Designing a nanobody against the LprI N-terminal domain-containing protein of Cognatiyoonia koreensis

The target is this lysozyme inhibitor LprI domain protein: MCSMRILLFVFLTAANPCFADLSSPEAQLRTFANCAGRLTAQLEFEWLMLDGNSAATQEQRQQIVDILNSMIPDGRGREVLAWRTDARAAQRGLLERAQFASDNTDAAWAKKAAARYLASCTAFLLS

The starting nanobody, numbered sequentially along its chain, is: QVQLVESGGGVVQTGDSLMLSCTVSGHTSSINIMGWFRQTPRKQREFVAAIIVRLNLLIYGNSVKGRFTVSRDNAKNMVYLRMNSLKPEDTAVYFCAVRLSRGLRFSRPEDYNYWGQGTQVTVSS

Predicted complex (target, then binder):
């Protein structure tokens, strides 16, 4: 996990991974749902901004979504959709701050955070 | 090169279980995905199950999810498909296959580099 753990994380089970957690079937499901949401937000933002990278992002998203759909247990589809939706909103928020925040320090931080979350998702495709 | 030999096929009745084995030999260190496909005479090969090796992910087609289990034994270079609650619709020739190239697309037969000869599974009503 490349994200800095805050001391309060000792009491919280939440992880903020820079690298994906695949240690258990449950962690795998959460990771791929999170990544599906974040890649969807990235793709939608690239379309909105007319970014030339959208074809590559669409391919990455499709591979992650296909894996996710193949691992969802019967009866958990609604729960997984909620996780994807939350992750999509979180990533969209970072992308908007990176692009439009008036504070340059906040914008730079948001840009790096958005990139780190996406890198943790696309690492599966690179190796 | 990689060589694949399936075994364990046969004739069983609806509701039965069967385990298929695939012996994998040759240059196995570069294998990215170990997959199972099936084919009936008038259809394209259908994805059944796979192992994405590097990520240790087990993946299933919708028609077999909950009934079939894919696994492997690295020490023996074996890949298994345990098929439970078999139906007449599961009747097919089953193939094991491996993909060497990077990427996570698992369901397209054309992405797989080496194929076994197949083993017949027949499920009678």
């Amino acid at each position: 996990m490349c994200s800095m753990r805050i001391l309060l994380f000792v009491f919280l089970t939440a992880a903020n991974p820079c690298f994906a957690d695949l240690s258990s079937p449950e962690a795998q499901l959460r990771t791929f749902a999170n990544c599906a949401g974040r890649l969807t937000a990235q793709l939608e933002f690239e379309w909105l901004m007319l970014d030339g990278n959208s074809a590559a992002t669409q391919e990455q998203r499709q591979q992650i979504v296909d894996i996710l759909n193949s691992m969802i247990p019967d009866g958990r589809g609604r729960e997984v959709l909620a996780w994807r939706t939350d992750a999509r909103a979180a990533q969209r928020g970072l992308l908007e701050r990176a692009q439009f925040a008036s504070d340059n320090t906040d914008a730079a931080w948001a840009k790096k955070a958005a990139a780190r979350y996406l890198a943790s998702c696309t690492a599966f495709l690179l190796s | 090169q990689v060589q694949l030999v399936e075994s364990g096929g046969g004739v069983v009745q609806t509701g039965d279980s069967l385990m298929l084995s695939c012996t994998v030999s040759g240059h196995t260190s570069s294998i990215n995905i170990m997959g199972w496909f099936r084919q009936t005479p008038r259809k394209q090969r259908e994805f059944v199950a796979a192992i994405i090796v590097r990520l240790n992910l087990l993946i299933y087609g919708n028609s077999v999810k909950g009934r079939f289990t894919v696994s492997r034994d690295n020490a023996k270079n074996m890949v298994y498909l345990r098929m439970n609650s078999l139906k007449p619709e599961d009747t097919a020739v089953y193939f094991c296959a491996v993909r060497l190239s990077r990427g996570l697309r698992f369901s397209r037969p054309e992405d797989y580099n080496y194929w076994g000869q197949g083993t017949q599974v027949t499920v009678s009503s």

All structures and binding outcomes here are computed predictions, not laboratory measurements.

The first round makes I52L+F106S in the binder. I52, in CDR2, rests against target I67, and F106, in CDR3, against target D66 and I67. Carrying these edits, the binder is predicted to attach less firmly. L52 still reaches I67, but S106 makes no lasting contact and the binder shifts. Losing the ring's broad surface may be responsible, though the edits are not separated. The starting design remains the current lead.

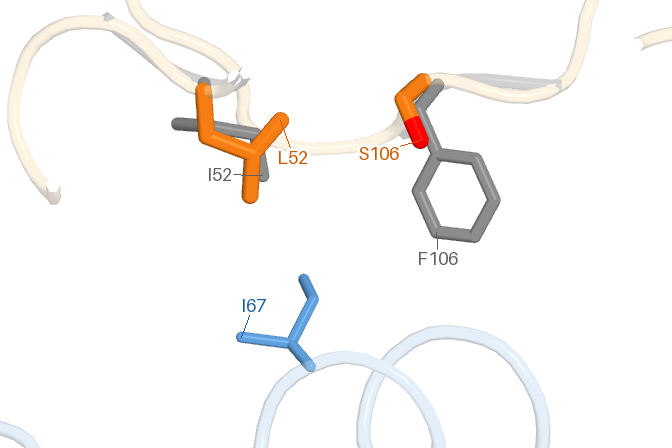
I52L+F106S near target I67, with the old binder laid onto the new pose, old side chains gray, new ones orange and target residues blue. The close-ups each come from a single predicted structure, whose polar contacts are dashed; the discussion ignores those that don't recur across predictions.

Next comes L57F+R105Y. In CDR2, L57 lies against target Q28, F32 and M71, while R105 grazes target E59 and Q63. The predicted consequence is greatly weakened binding. No reliable placement of the binder emerges, so crowding by either new ring is only a guess. Both edits are dropped.

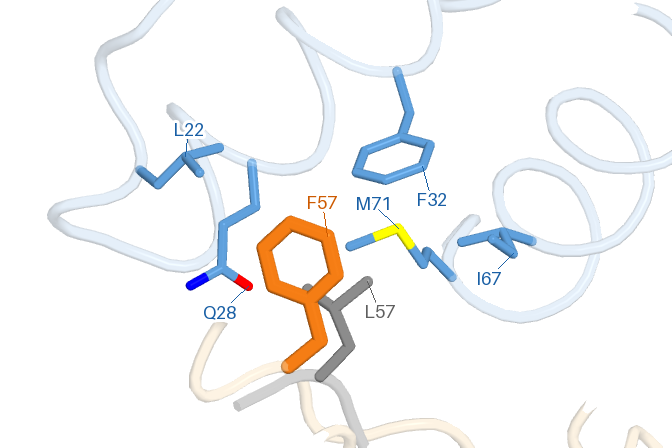
L57F beside target L22, Q28, F32, I67 and M71.

In F106H+R108Q, the ring against target D66 and I67 changes, along with an arginine that has no lasting target contact. When the pair is modeled, the complex is stabilized. H106 keeps both contacts and adds a hydrogen bond to target S70, and the backbone of binder Y60 also bonds to S70. A polar ring plausibly suits this partly polar surface, but neither edit can take sole credit. This design becomes the current lead.

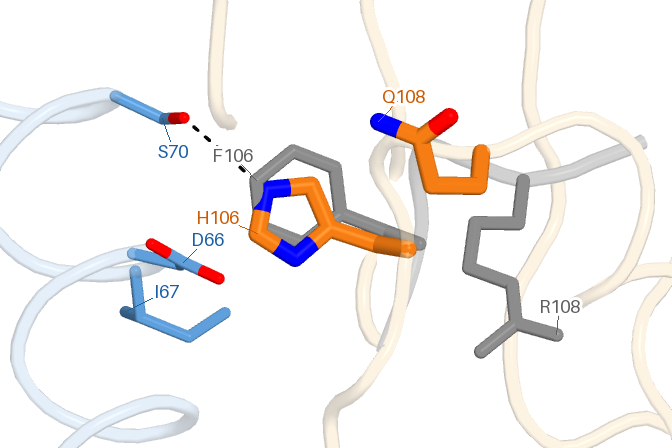
F106H+R108Q with target D66, I67 and S70.

The following round tries L57V+E110S. L57 now touches target Q28 and F32, and E110 has no steady partner on the target. If these edits are applied, predicted binding goes up. V57 touches Q28 and M71, while S110 stays out of contact. A smaller side chain may fit better at 57, though removing the charge at 110 could also matter. Both edits join the current lead.

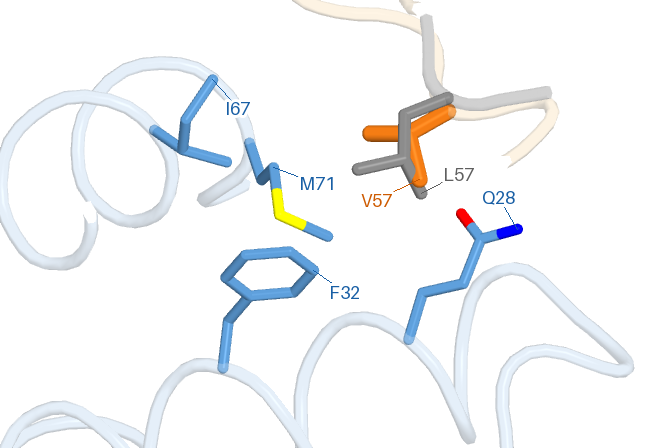
L57V among target Q28, F32, I67 and M71.

L58I+R102A alters a CDR2 leucine that brushes target M71 and a CDR3 arginine that meets target S127. As modeled, it appears to impair binding severely. A102 still reaches S127, but I58 loses touch with the target, and binder Y60 loses its backbone bond to S70. Branching near the backbone at 58 may disturb the adjoining strand, or the long side chain at 102 may be missed. The pair is discarded.

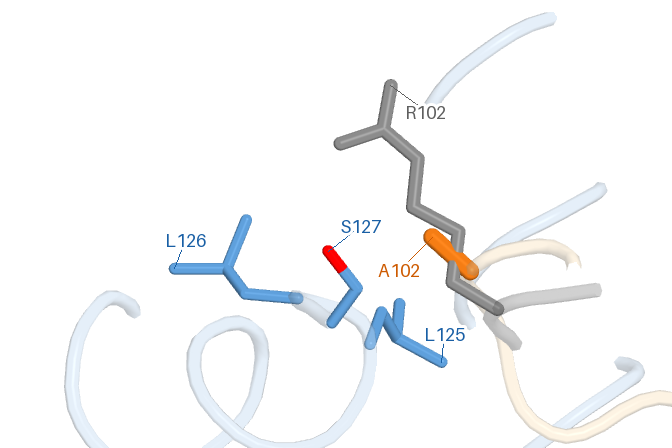
R102A beside target L125, L126 and S127.

With L55F+G103T, the edits fall on L55, which sits against target L22 and F124, and G103, whose backbone bonds to that of target L125. The resulting binder is expected to hold less firmly. F55 keeps the same partners, but T103 loses the backbone bond and only skims target Q63. Glycine may allow a loop shape that threonine resists. The current lead stands.

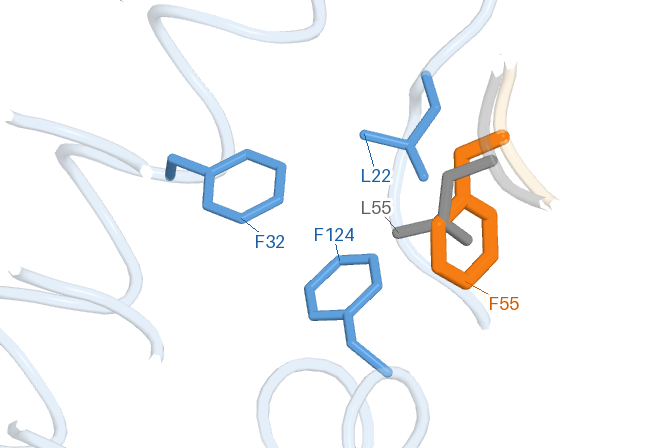
L55F with target L22, F32 and F124.

S107L changes a CDR3 serine with no lasting target contact. The computed consequence is strengthened binding. L107 lies against target D66, probably because leucine is long enough to cover the carbon portion of that side chain. As the only edit, it earns the credit and enters the current lead.

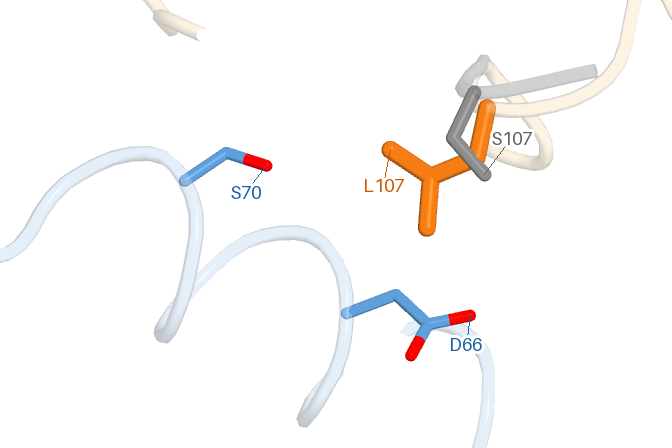
S107L near target D66 and S70.

N32S+L104M follows. N32, in CDR1, just reaches target S127. L104 nestles against target I67, F124 and L125, and its backbone bonds to Q63. When these edits are modeled, the complex is destabilized. S32 loses its contact, while M104 keeps leucine's partners and also meets F32. The contacts do little to explain the decline, and neither edit is kept.

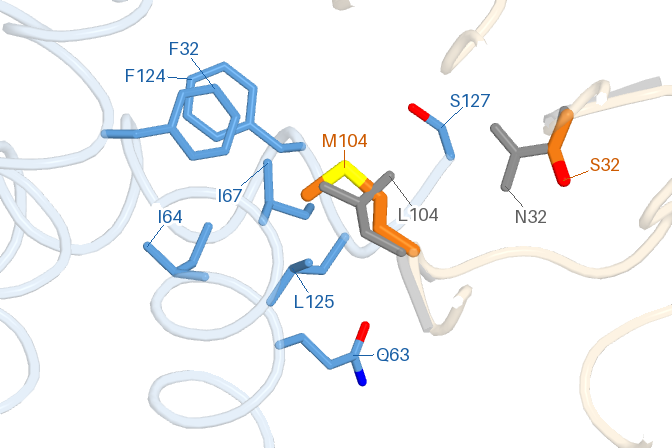
N32S+L104M with target F32, Q63, I67, F124, L125 and S127.

R54L+R102M replaces two binder arginines, the first grazing target L126 and the second touching S127. With this pair applied, predicted binding falls steeply. The binder finds no dependable position. Removing two positive charges near the target's acidic C-terminus could be the cause, but there are no contacts to confirm it. The current lead is unchanged.

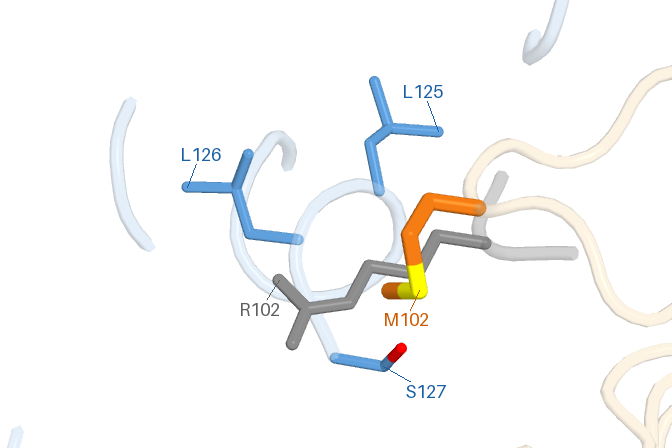
R102M near target L125, L126 and S127.

In L100V+H106F, L100 has no steady target contact, while H106 touches target D66 and I67 and hydrogen-bonds to S70. The modeled pair appears to leave binding about the same. F106 touches all three residues without the hydrogen bond, which suggests that the ring matters more than the bond. The edits are not adopted.

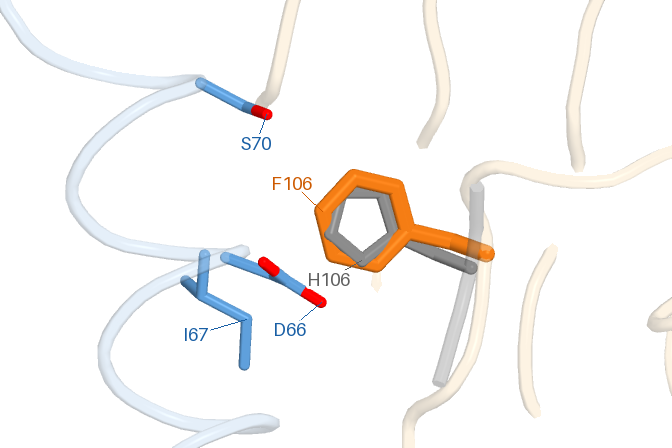
H106F against target D66, I67 and S70.

L104F+L107A changes the leucine against target I67, F124 and L125 and the leucine against target D66. Carrying both edits, the binder is predicted to attach far less firmly. The binder shifts, with F104 meeting L22, F32 and F124, and binder L55 losing L22 and F124. A107 touches Q63 instead of D66. The larger ring probably displaces L55, and shortening 107 may add to the cost. Both are rejected.

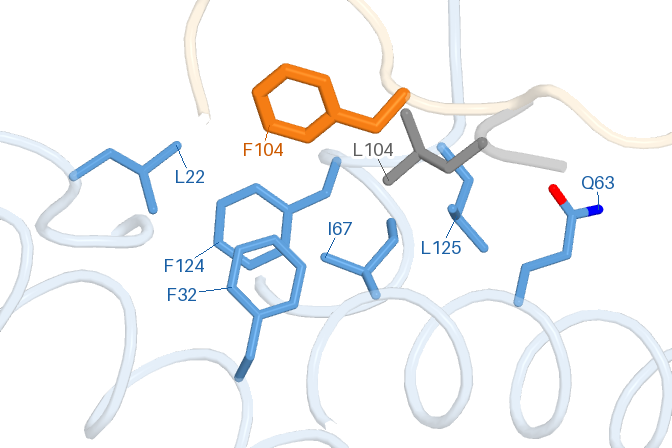
L104F among target L22, F32, Q63, I67, F124 and L125.

R102K edits only the arginine beside target S127. The predicted consequence is essentially preserved binding. K102 keeps the contact, so another long, positive side chain seems to serve equally well. The current lead retains arginine.

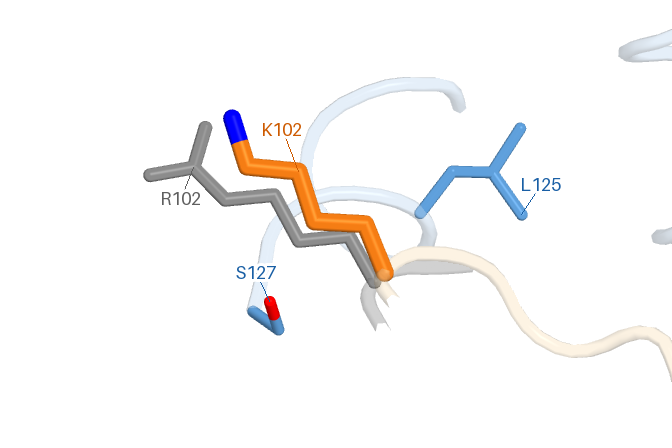
R102K beside target L125 and S127.

L104M now appears alone, replacing the leucine against target I67, F124 and L125. When it is modeled, the complex loses stability. M104 keeps I67, L125 and the backbone bond to Q63 but misses F124, and binder I59 loses I67. Since both designs with M104 fare worse, leucine's branched shape probably fills this hydrophobic site better than a flexible, unbranched chain. L104 stays.

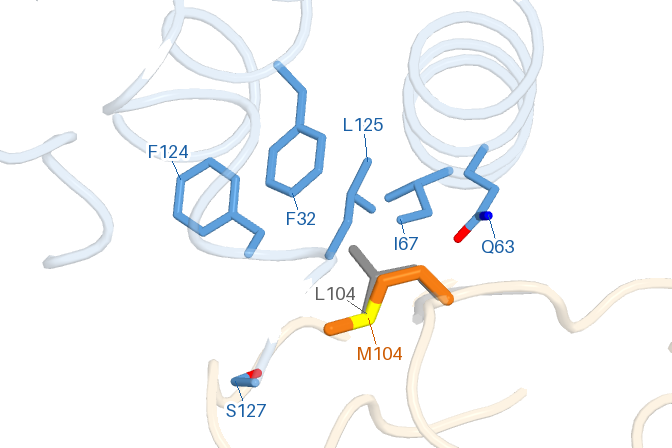
L104M with target F32, Q63, I67, F124 and L125.

The next pair is I52M+R105N. I52 touches target I67, and in the current lead R105 forms a salt bridge with target E59 and leans on Q63. If the pair is applied, binding is expected to drop sharply. M52 keeps I67, but short, neutral N105 retains only Q63. The missing salt bridge is a likely cause, although binder V57 and I59 also lose contacts and M52 may share the blame. Neither edit is carried forward.

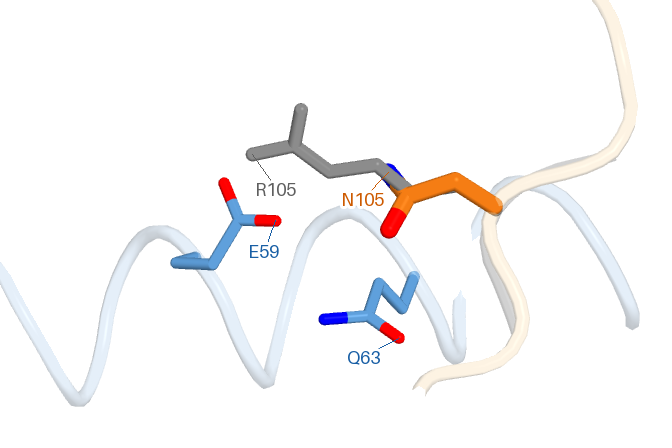
R105N near target E59 and Q63.

V57Y+L58D alters V57, which contacts target Q28 and M71, and L58, which brushes M71. In the model, it appears to impair binding greatly. Y57 hydrogen-bonds to Q28 and touches S70 and M71, while D58 grazes S70. The binder shifts, however, so that L55 leaves target L22 and F124 and N56 loses its backbone bond to Q28. Bulk at 57 or charge at 58 may push CDR2 out of place. The current lead holds.

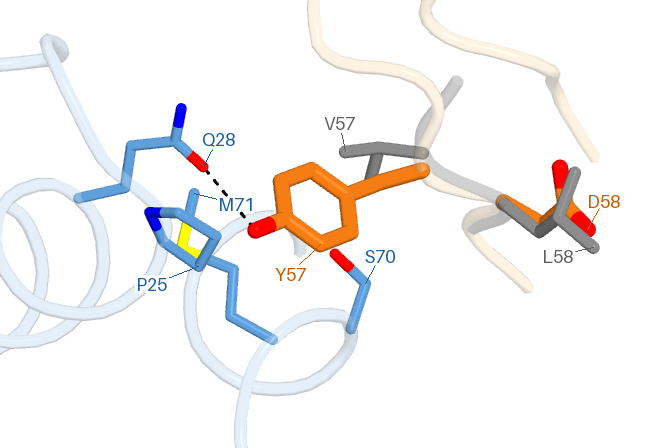
V57Y+L58D near target P25, Q28, S70 and M71, with the old binder laid onto the new pose.

L107V shortens the side chain lying against target D66. Carrying it, the binder is predicted to grip less firmly. V107 makes no lasting contact, like the original serine, suggesting that this position needs reach as well as hydrophobicity. Leucine is retained.

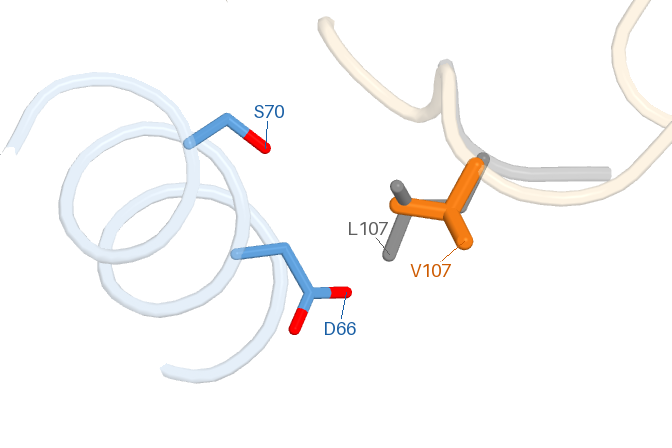
L107V near target D66 and S70.

L104G+L107F again edits the leucines against the target's I67, F124 and L125 patch and its D66. The computed consequence is much weaker binding. F107 still meets D66, but G104 only skims Q63, and binder I59 and R105 lose their contacts with I67 and Q63, respectively. Emptying the hydrophobic site is the likeliest explanation, though the edits are not tested apart. Both are dropped.

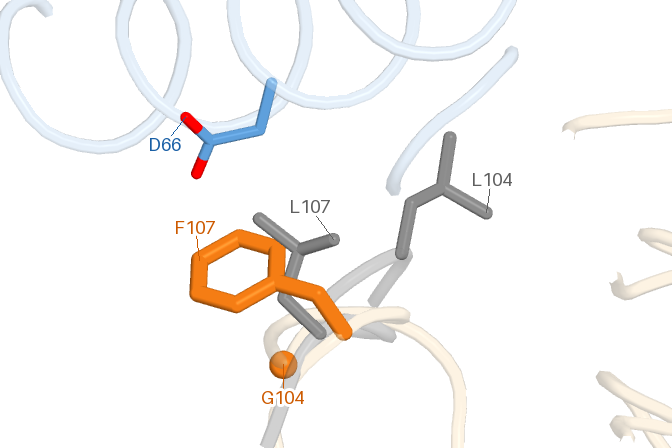
L104G+L107F with target D66, the old binder laid onto the new pose.

The best design overall carries L57V+F106H+S107L+R108Q+E110S. It is predicted to bind far better than the start, with a confidently modeled interface.

Its sequence is: QVQLVESGGGVVQTGDSLMLSCTVSGHTSSINIMGWFRQTPRKQREFVAAIIVRLNVLIYGNSVKGRFTVSRDNAKNMVYLRMNSLKPEDTAVYFCAVRLSRGLRHLQPSDYNYWGQGTQVTVSS

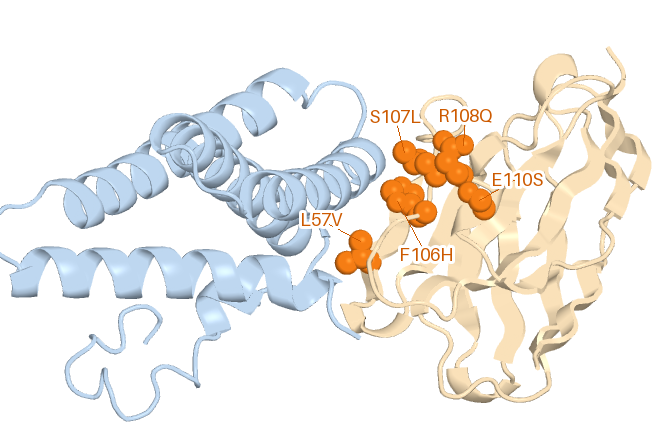
The final complex, with the target pale blue, the binder pale orange and side chains that differ from the start as orange spheres.

The predictions favor a binder that covers the target's hydrophobic surface with moderately sized aliphatic side chains. Binder L104 meets target I67, F124 and L125, I52 and I59 also cover I67, L55 meets L22 and F124, and V57 sits against Q28 and M71. Beside target D66, they favor a ring at binder position 106, either histidine or phenylalanine, and leucine's reach at 107.

Around this core, the favored designs keep binder R105 for the salt bridge to target E59, and arginine or lysine at 102 beside target S127. Backbone hydrogen bonds join binder G103 to target L125, Y60 to S70 and N56 to Q28, while framework K65 bonds to the backbone of target N69 and I72.

The clearest edits to avoid, as modeled, are methionine at 104 and valine at 107. Paired edits argue less directly against rings at 55, 57 and 104, glycine at 104, serine at 106, replacing L58 or G103, and removing the positive charge at 102 or 105.